# Designing a nanobody against a Fibrobacter gp18 domain protein

The target was the cyanophage baseplate Pam3 plug gp18 domain-containing protein from Fibrobacter.

Target sequence: MLQIPISTGGGNHIAETVNVGGTGLAIRLLWNERDGHWFADFESSLGKNFGIRMIPESPLLKSSNRVLPEGDLVLLRNAASGTEQPGYSNLGTEWGLYYVDGKDAEMLHSYGVI

Starting nanobody, numbered sequentially rather than by an antibody scheme: EVQLVESGGGVVQPGGSLRLSCAASGFAFSRALLYWYRQAAGIERELIASIDPKGDTEYVDSVKGRFTISRDNSENTMYLQMNSLRAEDTGLYYCAALTKDSRGLVYVYWGQGTLVTVSS

A model of the two together, with the target as the first chain:
């Protein structure tokens, strides 16, 4: 699994483009204060996955509209002292956005993580 | 405090062998998913091998048949046996662990890396 770097200085929205497994992936994150979650729009040459609520330890990409040729994106807790859920101030630090390839996603599923 | 400490890196000739170790402490090693990654200069870190608590392994195609991941739960140590080394295997090798605590919370831990140089 590969941690995707997320800029932590952008306030209530973050926009970046990263290369993931050879695929260019546009990522837009918006903090929804009313809902208390980050929401993501993912886009690549392969498709769009918009309006994704970023919840921990769950596959983020919709299976019917993949933006990557294989694998998925998952929020995982980096080794830290915190026990809080993903929130406004801890995305990109305590919580990392991870790319997991198809084999690693299968292992994580068998392990009961996703 | 959790620690992952890689060792066994060094300089070796093409066709040679090295055995990397990852000594772990501070978490339930026997229940962790364990990984080896490598990072060559100017390239993104790549997963090369993984091993689950049952001992089931996965490898990327570029190392299949040459590298063997293993775990010794009695010593809290993971290994990477690297045979038939090539110049393209040069890089910094990291271990990582993914584990659950008693509450079911998932944590990712990273080592600091050990350098492998394959040159004639």
């Amino acid at each position: 699994m590969l941690q995707i770097p997320i800029s932590t200085g952008g306030g209530n929205h973050i926009a970046e483009t990263v290369n993931v497994g050879g695929t260019g992936l546009a990522i837009r994150l918006l903090w929804n204060e009313r809902d208390g979650h980050w929401f993501a729009d993912f886009e690549s040459s392969l498709g769009k996955n918009f309006g994704i609520r970023m919840i921990p330890e769950s596959p983020l990409l919709k299976s019917s509209n993949r933006v990557l040729p294989e694998g998925d994106l998952v929020l995982l807790r980096n080794a830290a002292s915190g026990t809080e859920q993903p929130g406004y101030s801890n995305l990109g630090t305590e919580w990392g956005l991870y790319y997991v390839d198809g084999k690693d996603a299968e292992m994580l599923h068998s392990y009961g993580v996703i | 405090e959790v620690q992952l400490v890689e060792s066994g890196g060094g300089v070796v000739q093409p066709g040679g062998s090295l055995r990397l170790s990852c000594a772990a402490s501070g978490f339930a090693f026997s229940r962790a998913l364990l990984y080896w990654y490598r990072q060559a200069a100017g390239i993104e870190r790549e997963l090369i091998a993984s091993i689950d608590p049952k001992g089931d392994t996965e490898y990327v195609d570029s190392v299949k048949g040459r590298f063997t991941i293993s775990r010794d739960n009695s010593e809290n140590t993971m290994y990477l046996q690297m045979n038939s080394l090539r110049a393209e295997d040069t890089g910094l090798y990291y271990c990582a662990a993914l584990t659950k605590d008693s509450r079911g919370l998932v944590y990712v831990y990273w080592g600091q890396g050990t350098l492998v140089t394959v040159s004639s």

All structures and changes in binding described here were computed predictions, not laboratory measurements.

## CDR1 and CDR2 along the target's helix

We begin in the binder's CDR1 with R31G. The arginine made a backbone hydrogen bond to target Y111. The mutation was predicted to be neutral, so the starting design stayed. Glycine kept that bond, which presumably needed no side chain.

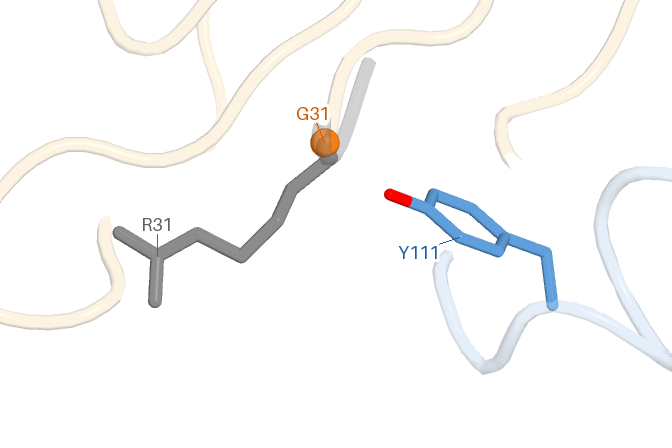
R31G beside target Y111, with the old side chain in gray, the new residue in orange and the target's residues in blue. Each close-up shows one of several predicted models, with close polar atoms joined by dashes; the description keeps to bonds found in a majority of the models.

Next came D56S in CDR2, where the aspartate only grazed target M107. This too was neutral in the prediction and was set aside. Serine made no lasting contact, and there had apparently been little to lose.

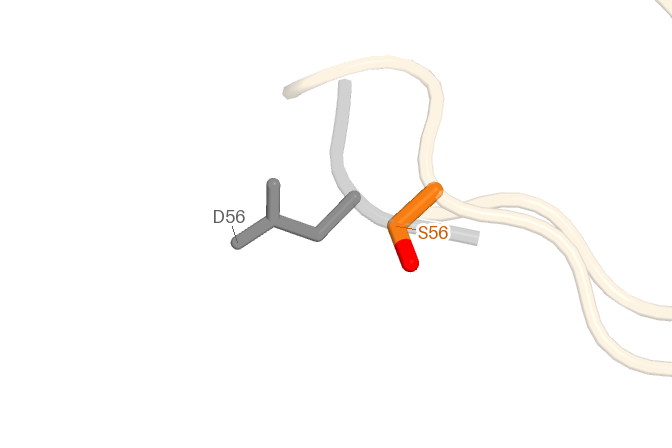
D56S, with no target residue near enough to draw.

The third trial, D52Y, replaced a CDR2 aspartate lying against target M107. It was predicted to be beneficial and became the best design so far. The tyrosine rested on target K103, while binder P53 met M107 and binder D56 formed a salt bridge with K103. An aromatic ring can cover the hydrocarbon stem of a lysine, which may explain the gain.

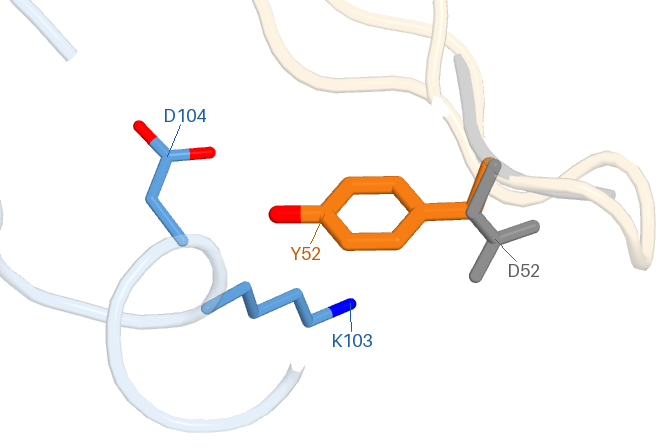
D52Y near target K103 and D104, with the old binder laid onto the new pose.

## CDR2 and CDR3 on either side of the site

Y52R/V108L changed that tyrosine on target K103 and a CDR3 valine. The valine nestled among target M1, L76 and Y98, its backbone hydrogen-bonded to those of R77 and A79. The pair was predicted to be strongly deleterious and was dropped. No reliable binding pose emerged, so neither mutation could be singled out.

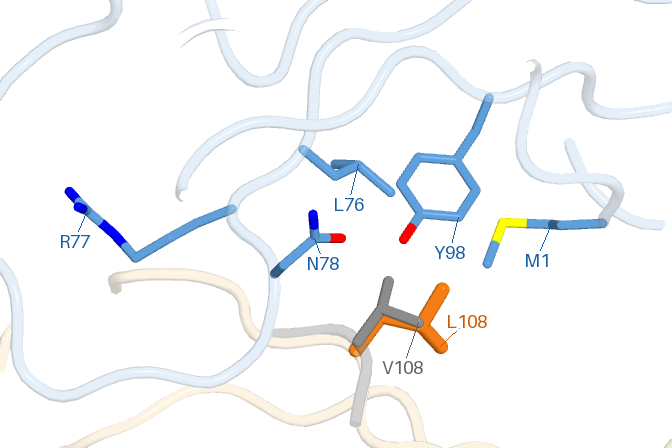
V108L among target M1, L76, R77, N78 and Y98.

Y52Q/L105S/V108Y altered the same two positions plus binder L105, which brushed target R77 and T83. Again the prediction was strongly deleterious, and the binder could not be placed with confidence. Larger side chains may have crowded the valine's niche, but both trials also removed binder Y52.

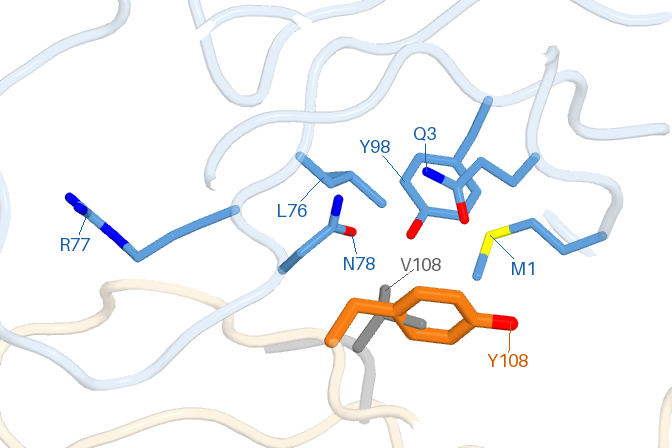
V108Y with target M1, Q3, L76, R77, N78 and Y98.

Then came K54D/K100R. In CDR2, K54 had no regular partner; in CDR3, K100 lay against target Y111 and hydrogen-bonded to its backbone. Predicted to be beneficial, the pair joined Y52 in the best design so far. Binder D54 formed a salt bridge with target K103, R100 stayed on Y111 without the hydrogen bond, and Y52 also leaned on target D104. Reversing a charge near the target's lysine plausibly helped, although neither mutation was tried alone.

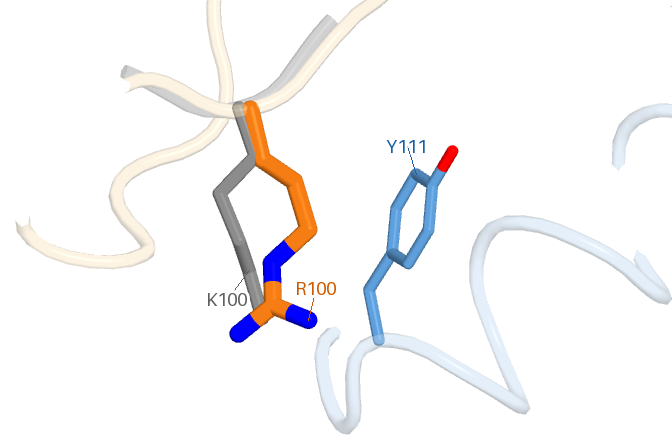
K100R beside target Y111.

## Around target K103 and D104

In Y52D/R103S, the outgoing tyrosine touched target K103 and hydrogen-bonded to D104, while the binder's own R103, in CDR3, had no stable contact. The computed effect was strongly deleterious. Serine found no partner either. Binder D52 took over the salt bridge to K103 from D54, which seemed a poor exchange for the ring.

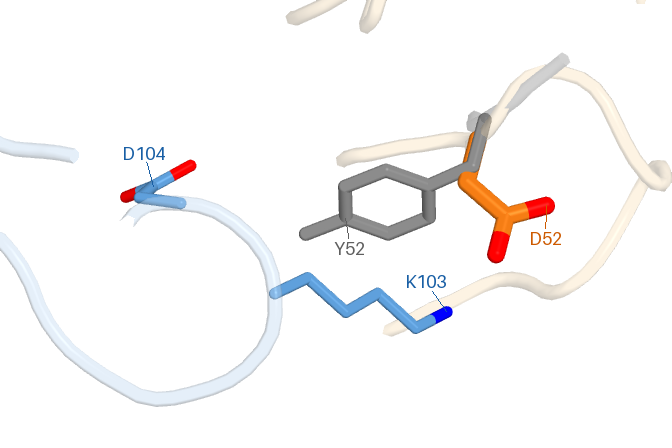
Y52D near target K103 and D104.

The next trial made Y52D alone, removing the same tyrosine from target K103 and D104. By itself, it was predicted to be strongly deleterious. The aspartate scarcely reached target M107, binder Y35 let go of D104, and binder D54 lost its salt bridge. The ring thus appeared to support its neighbours' contacts, and its removal was enough to account for the previous result.

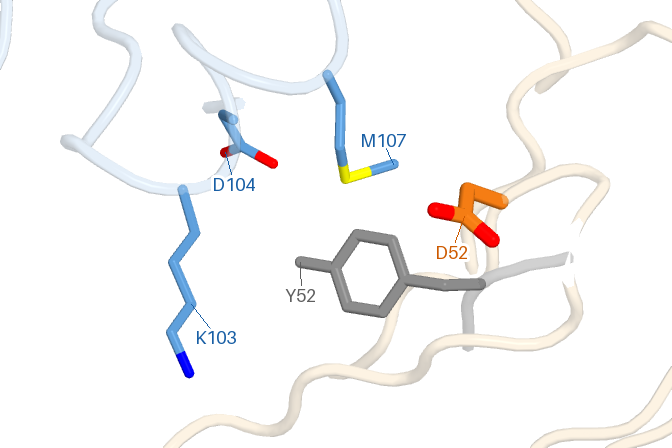
Y52D with target K103, D104 and M107.

Y52D/R100K/L105R combined that swap with changes to binder R100, on target Y111, and L105, at the edge of target R77. This was also strongly deleterious in the prediction. Binder K100 regained its hydrogen bond and R105 formed a salt bridge with target E84. But D52 sat against target M107, and binder D54 and D56 both lost their bridges to K103. The CDR3 additions evidently could not compensate.

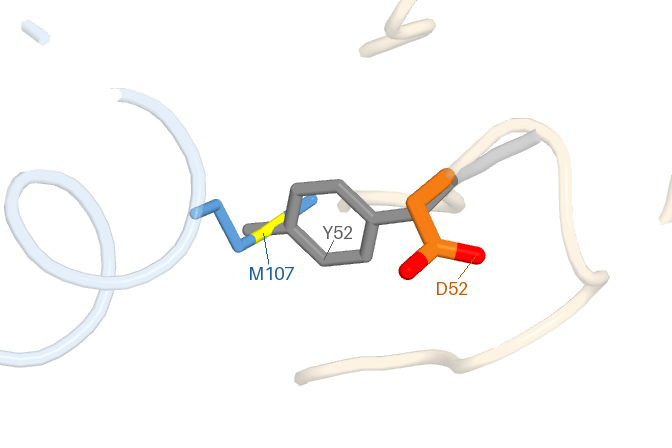
Y52D by target M107, with the old binder superimposed on the new pose.

## CDR1 and the CDR3 rim

F29L changed a CDR1 phenylalanine with no persistent target contact. Its predicted effect was neutral, and it was not kept. Leucine likewise stayed off the target, probably explaining the indifference, although binder Y52 no longer pressed against target D104.

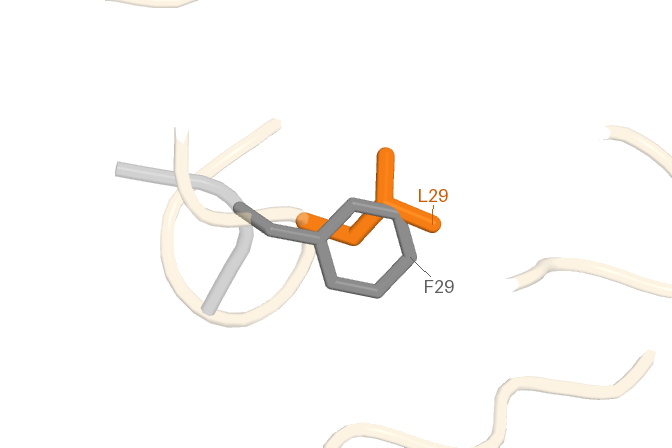
F29L, with no target residue close enough to show.

L33I/V106L exchanged two hydrophobic residues, binder L33 on target M107 and binder V106 on target Y111 and V113. The pair came out neutral in the prediction and was left behind. Isoleucine held on to M107, while leucine skimmed a wider patch that included target E57, L76 and L108. Broader but looser contact seemed to offer no advantage.

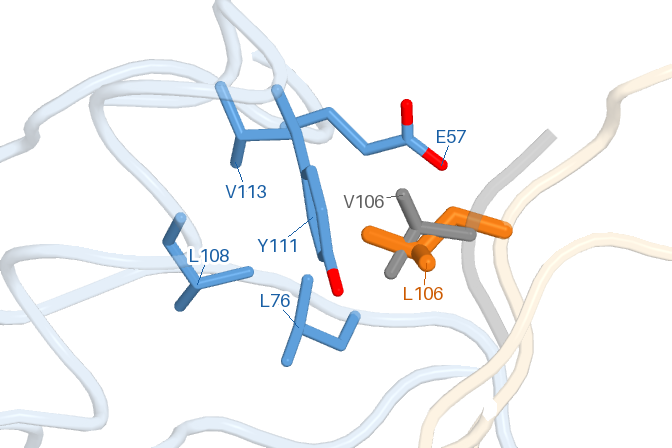
V106L among target E57, L76, L108, Y111 and V113.

Y52D/D101S replaced the tyrosine on target K103 and D104, along with a CDR3 aspartate that lacked a steady partner. It was predicted to be strongly deleterious. There was no trustworthy pose to inspect, but Y52D alone had already caused a large loss.

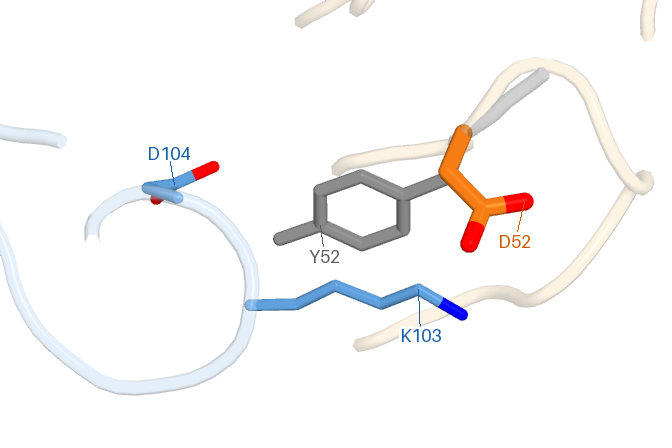
Y52D near target K103 and D104, with the variant laid onto the earlier design's pose.

Y52Q/L105W/Y107F changed that same tyrosine, binder L105, which just reached target R77, and binder Y107, which rested on R77 and A79. The prediction was strongly deleterious. Tryptophan spread over target R77, G82, T83 and E84, and phenylalanine added A80. Glutamine, however, lay on target M107, while binder Y35 lost D104 and binder D54 lost K103. The resemblance to Y52D suggested that the missing ring mattered more than the replacement's charge.

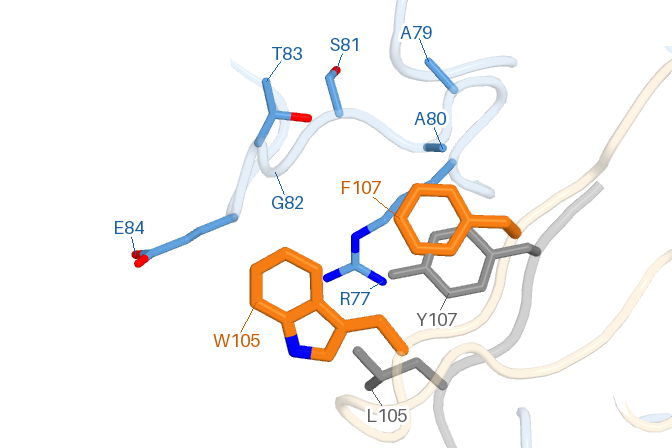
Y107F and L105W beside target R77 and the stretch from A79 to E84.

L33E/Y35L/Y109L followed. Binder L33 touched target M107, Y35 touched M1 and hydrogen-bonded to D104, and Y109 lay on A79. Together the mutations were predicted to be neutral, and none was retained. Glutamate kept M107 but approached the like-charged D104, L35 kept only M1, and L109 lost contact. New packing, of binder Y52 and P53 on M107 and binder V2 on target A80, may have offset those costs.

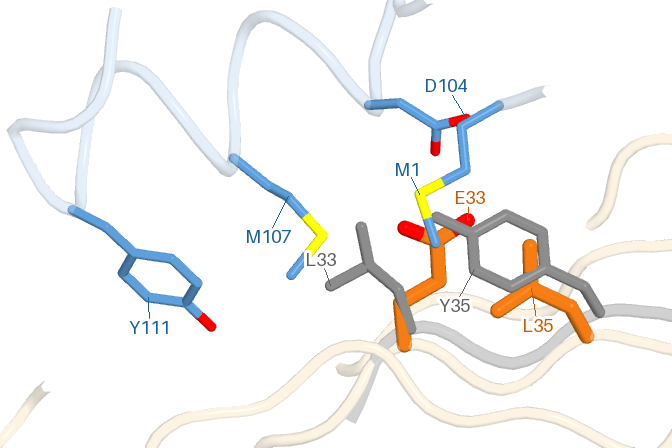
L33E and Y35L with target M1, D104, M107 and Y111.

## From target K103 to Y111

Y52D/Y59F paired removal of the ring on target K103 and D104 with a change at binder Y59, then without a consistent contact. A strongly deleterious effect was predicted. F59 made a backbone hydrogen bond to K103, but D52 hardly met target M107, and binder Y35 and D54 lost their bonds to D104 and K103. Y52D was again the likely cause.

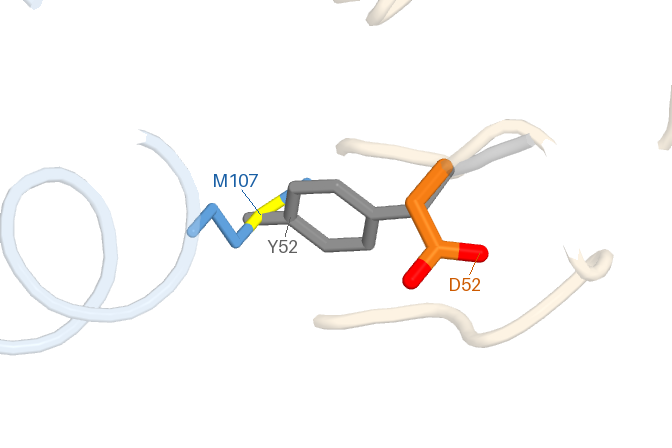
Y52D near target M107, with the old binder overlaid on the new pose.

D54Y/R100I/Y109A changed three contacting residues: binder D54 bridged to target K103, R100 lay on Y111, and Y109 on A79. The combination was predicted to be beneficial and became the best design so far. Y54 and A109 made no lasting contact, I100 stayed on Y111, and binder E58 took over the bridge to K103. Binder Y52 kept K103 but left target D104. Isoleucine may have suited the aromatic face of Y111, though the contacts did not reveal which mutation helped.

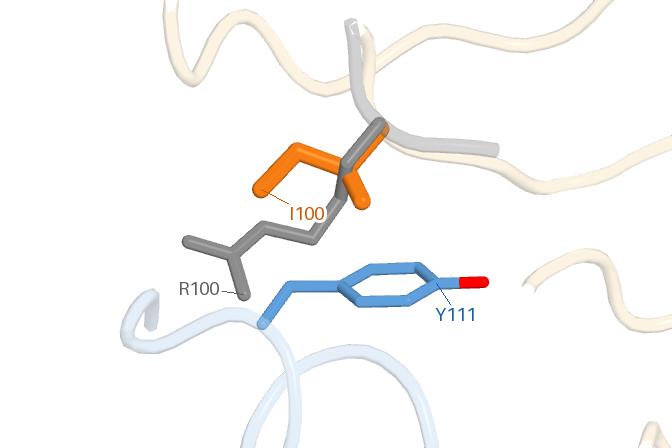
R100I beside target Y111.

Y35F/L105Y was made on that design. Binder Y35 touched target M1 and hydrogen-bonded to D104, while L105 brushed R77 and T83. The pair was deleterious in the prediction and was discarded. Y105 settled on T83, and F35 kept M1 but had no hydroxyl for D104. Because Y35L had lost that bond in a neutral combination, other losses may have contributed: binder E58 parted from target K103, and binder V108 from M1.

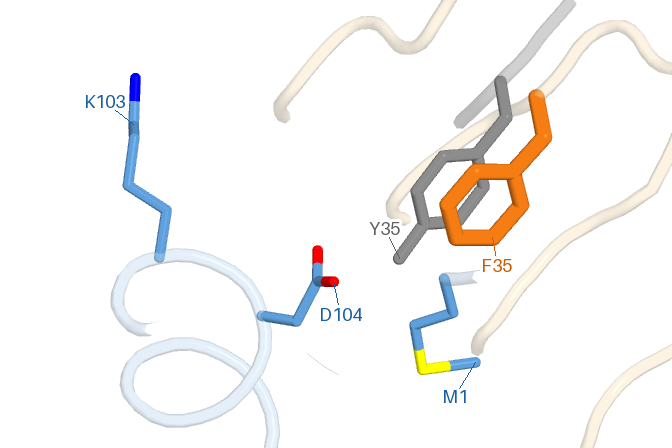
Y35F with target M1, K103 and D104.

I100W/D101F/V106I lay wholly in CDR3. I100 touched target Y111, V106 touched Y111 and V113, and D101 had no steady partner. The trio was predicted to be strongly deleterious. Tryptophan covered Y111 and V113, I106 reached target E57 and L76, and F101 remained unengaged. The pose shifted, taking binder L33 and P53 off target M107, perhaps because the added bulk did not fit.

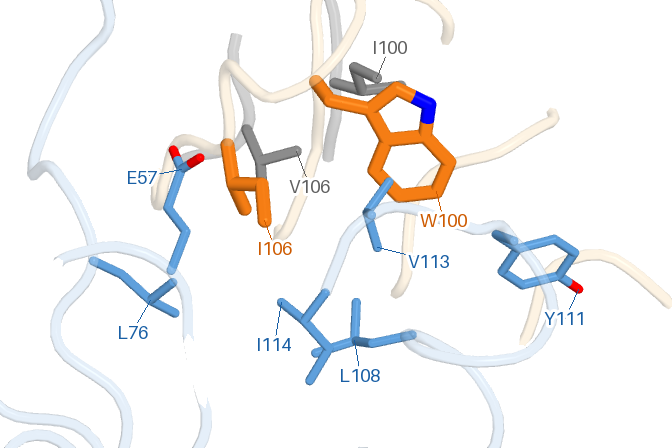
V106I and I100W among target E57, L76, L108, Y111, V113 and I114.

## The whole interface

The best design overall carried D52Y/K54Y/K100I/Y109A. It was predicted to bind far better than the starting nanobody, with a confidently modelled interface.

Final sequence: EVQLVESGGGVVQPGGSLRLSCAASGFAFSRALLYWYRQAAGIERELIASIYPYGDTEYVDSVKGRFTISRDNSENTMYLQMNSLRAEDTGLYYCAALTIDSRGLVYVAWGQGTLVTVSS

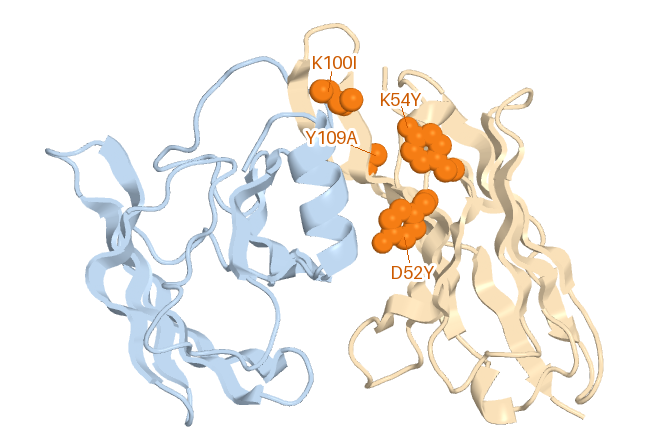
The final complex, with the target pale blue, the binder pale orange and side chains that differ from the start as orange spheres.

So what did this target want? Most clearly, the predictions favored tyrosine at binder position 52, against target K103. Each improved design also offered that lysine an acidic CDR2 partner, though its position varied among 54, 56 and 58.

The favored interface used modest hydrophobic side chains elsewhere: binder L33 and P53 on target M107, L98 on M1 and L108, and I100 and V106 around Y111. Binder V108 sat among target M1, L76 and Y98 with its backbone paired to R77 and A79, while binder Y35 and Y37 hydrogen-bonded to target D104 and the backbone of M1. These roles rested on modelled contacts rather than isolated mutations.

Above all, the predictions argued against replacing binder Y52, a loss that no extra contact repaired. More tentatively, they favored keeping binder Y35 and avoiding extra bulk at positions 100 and 108.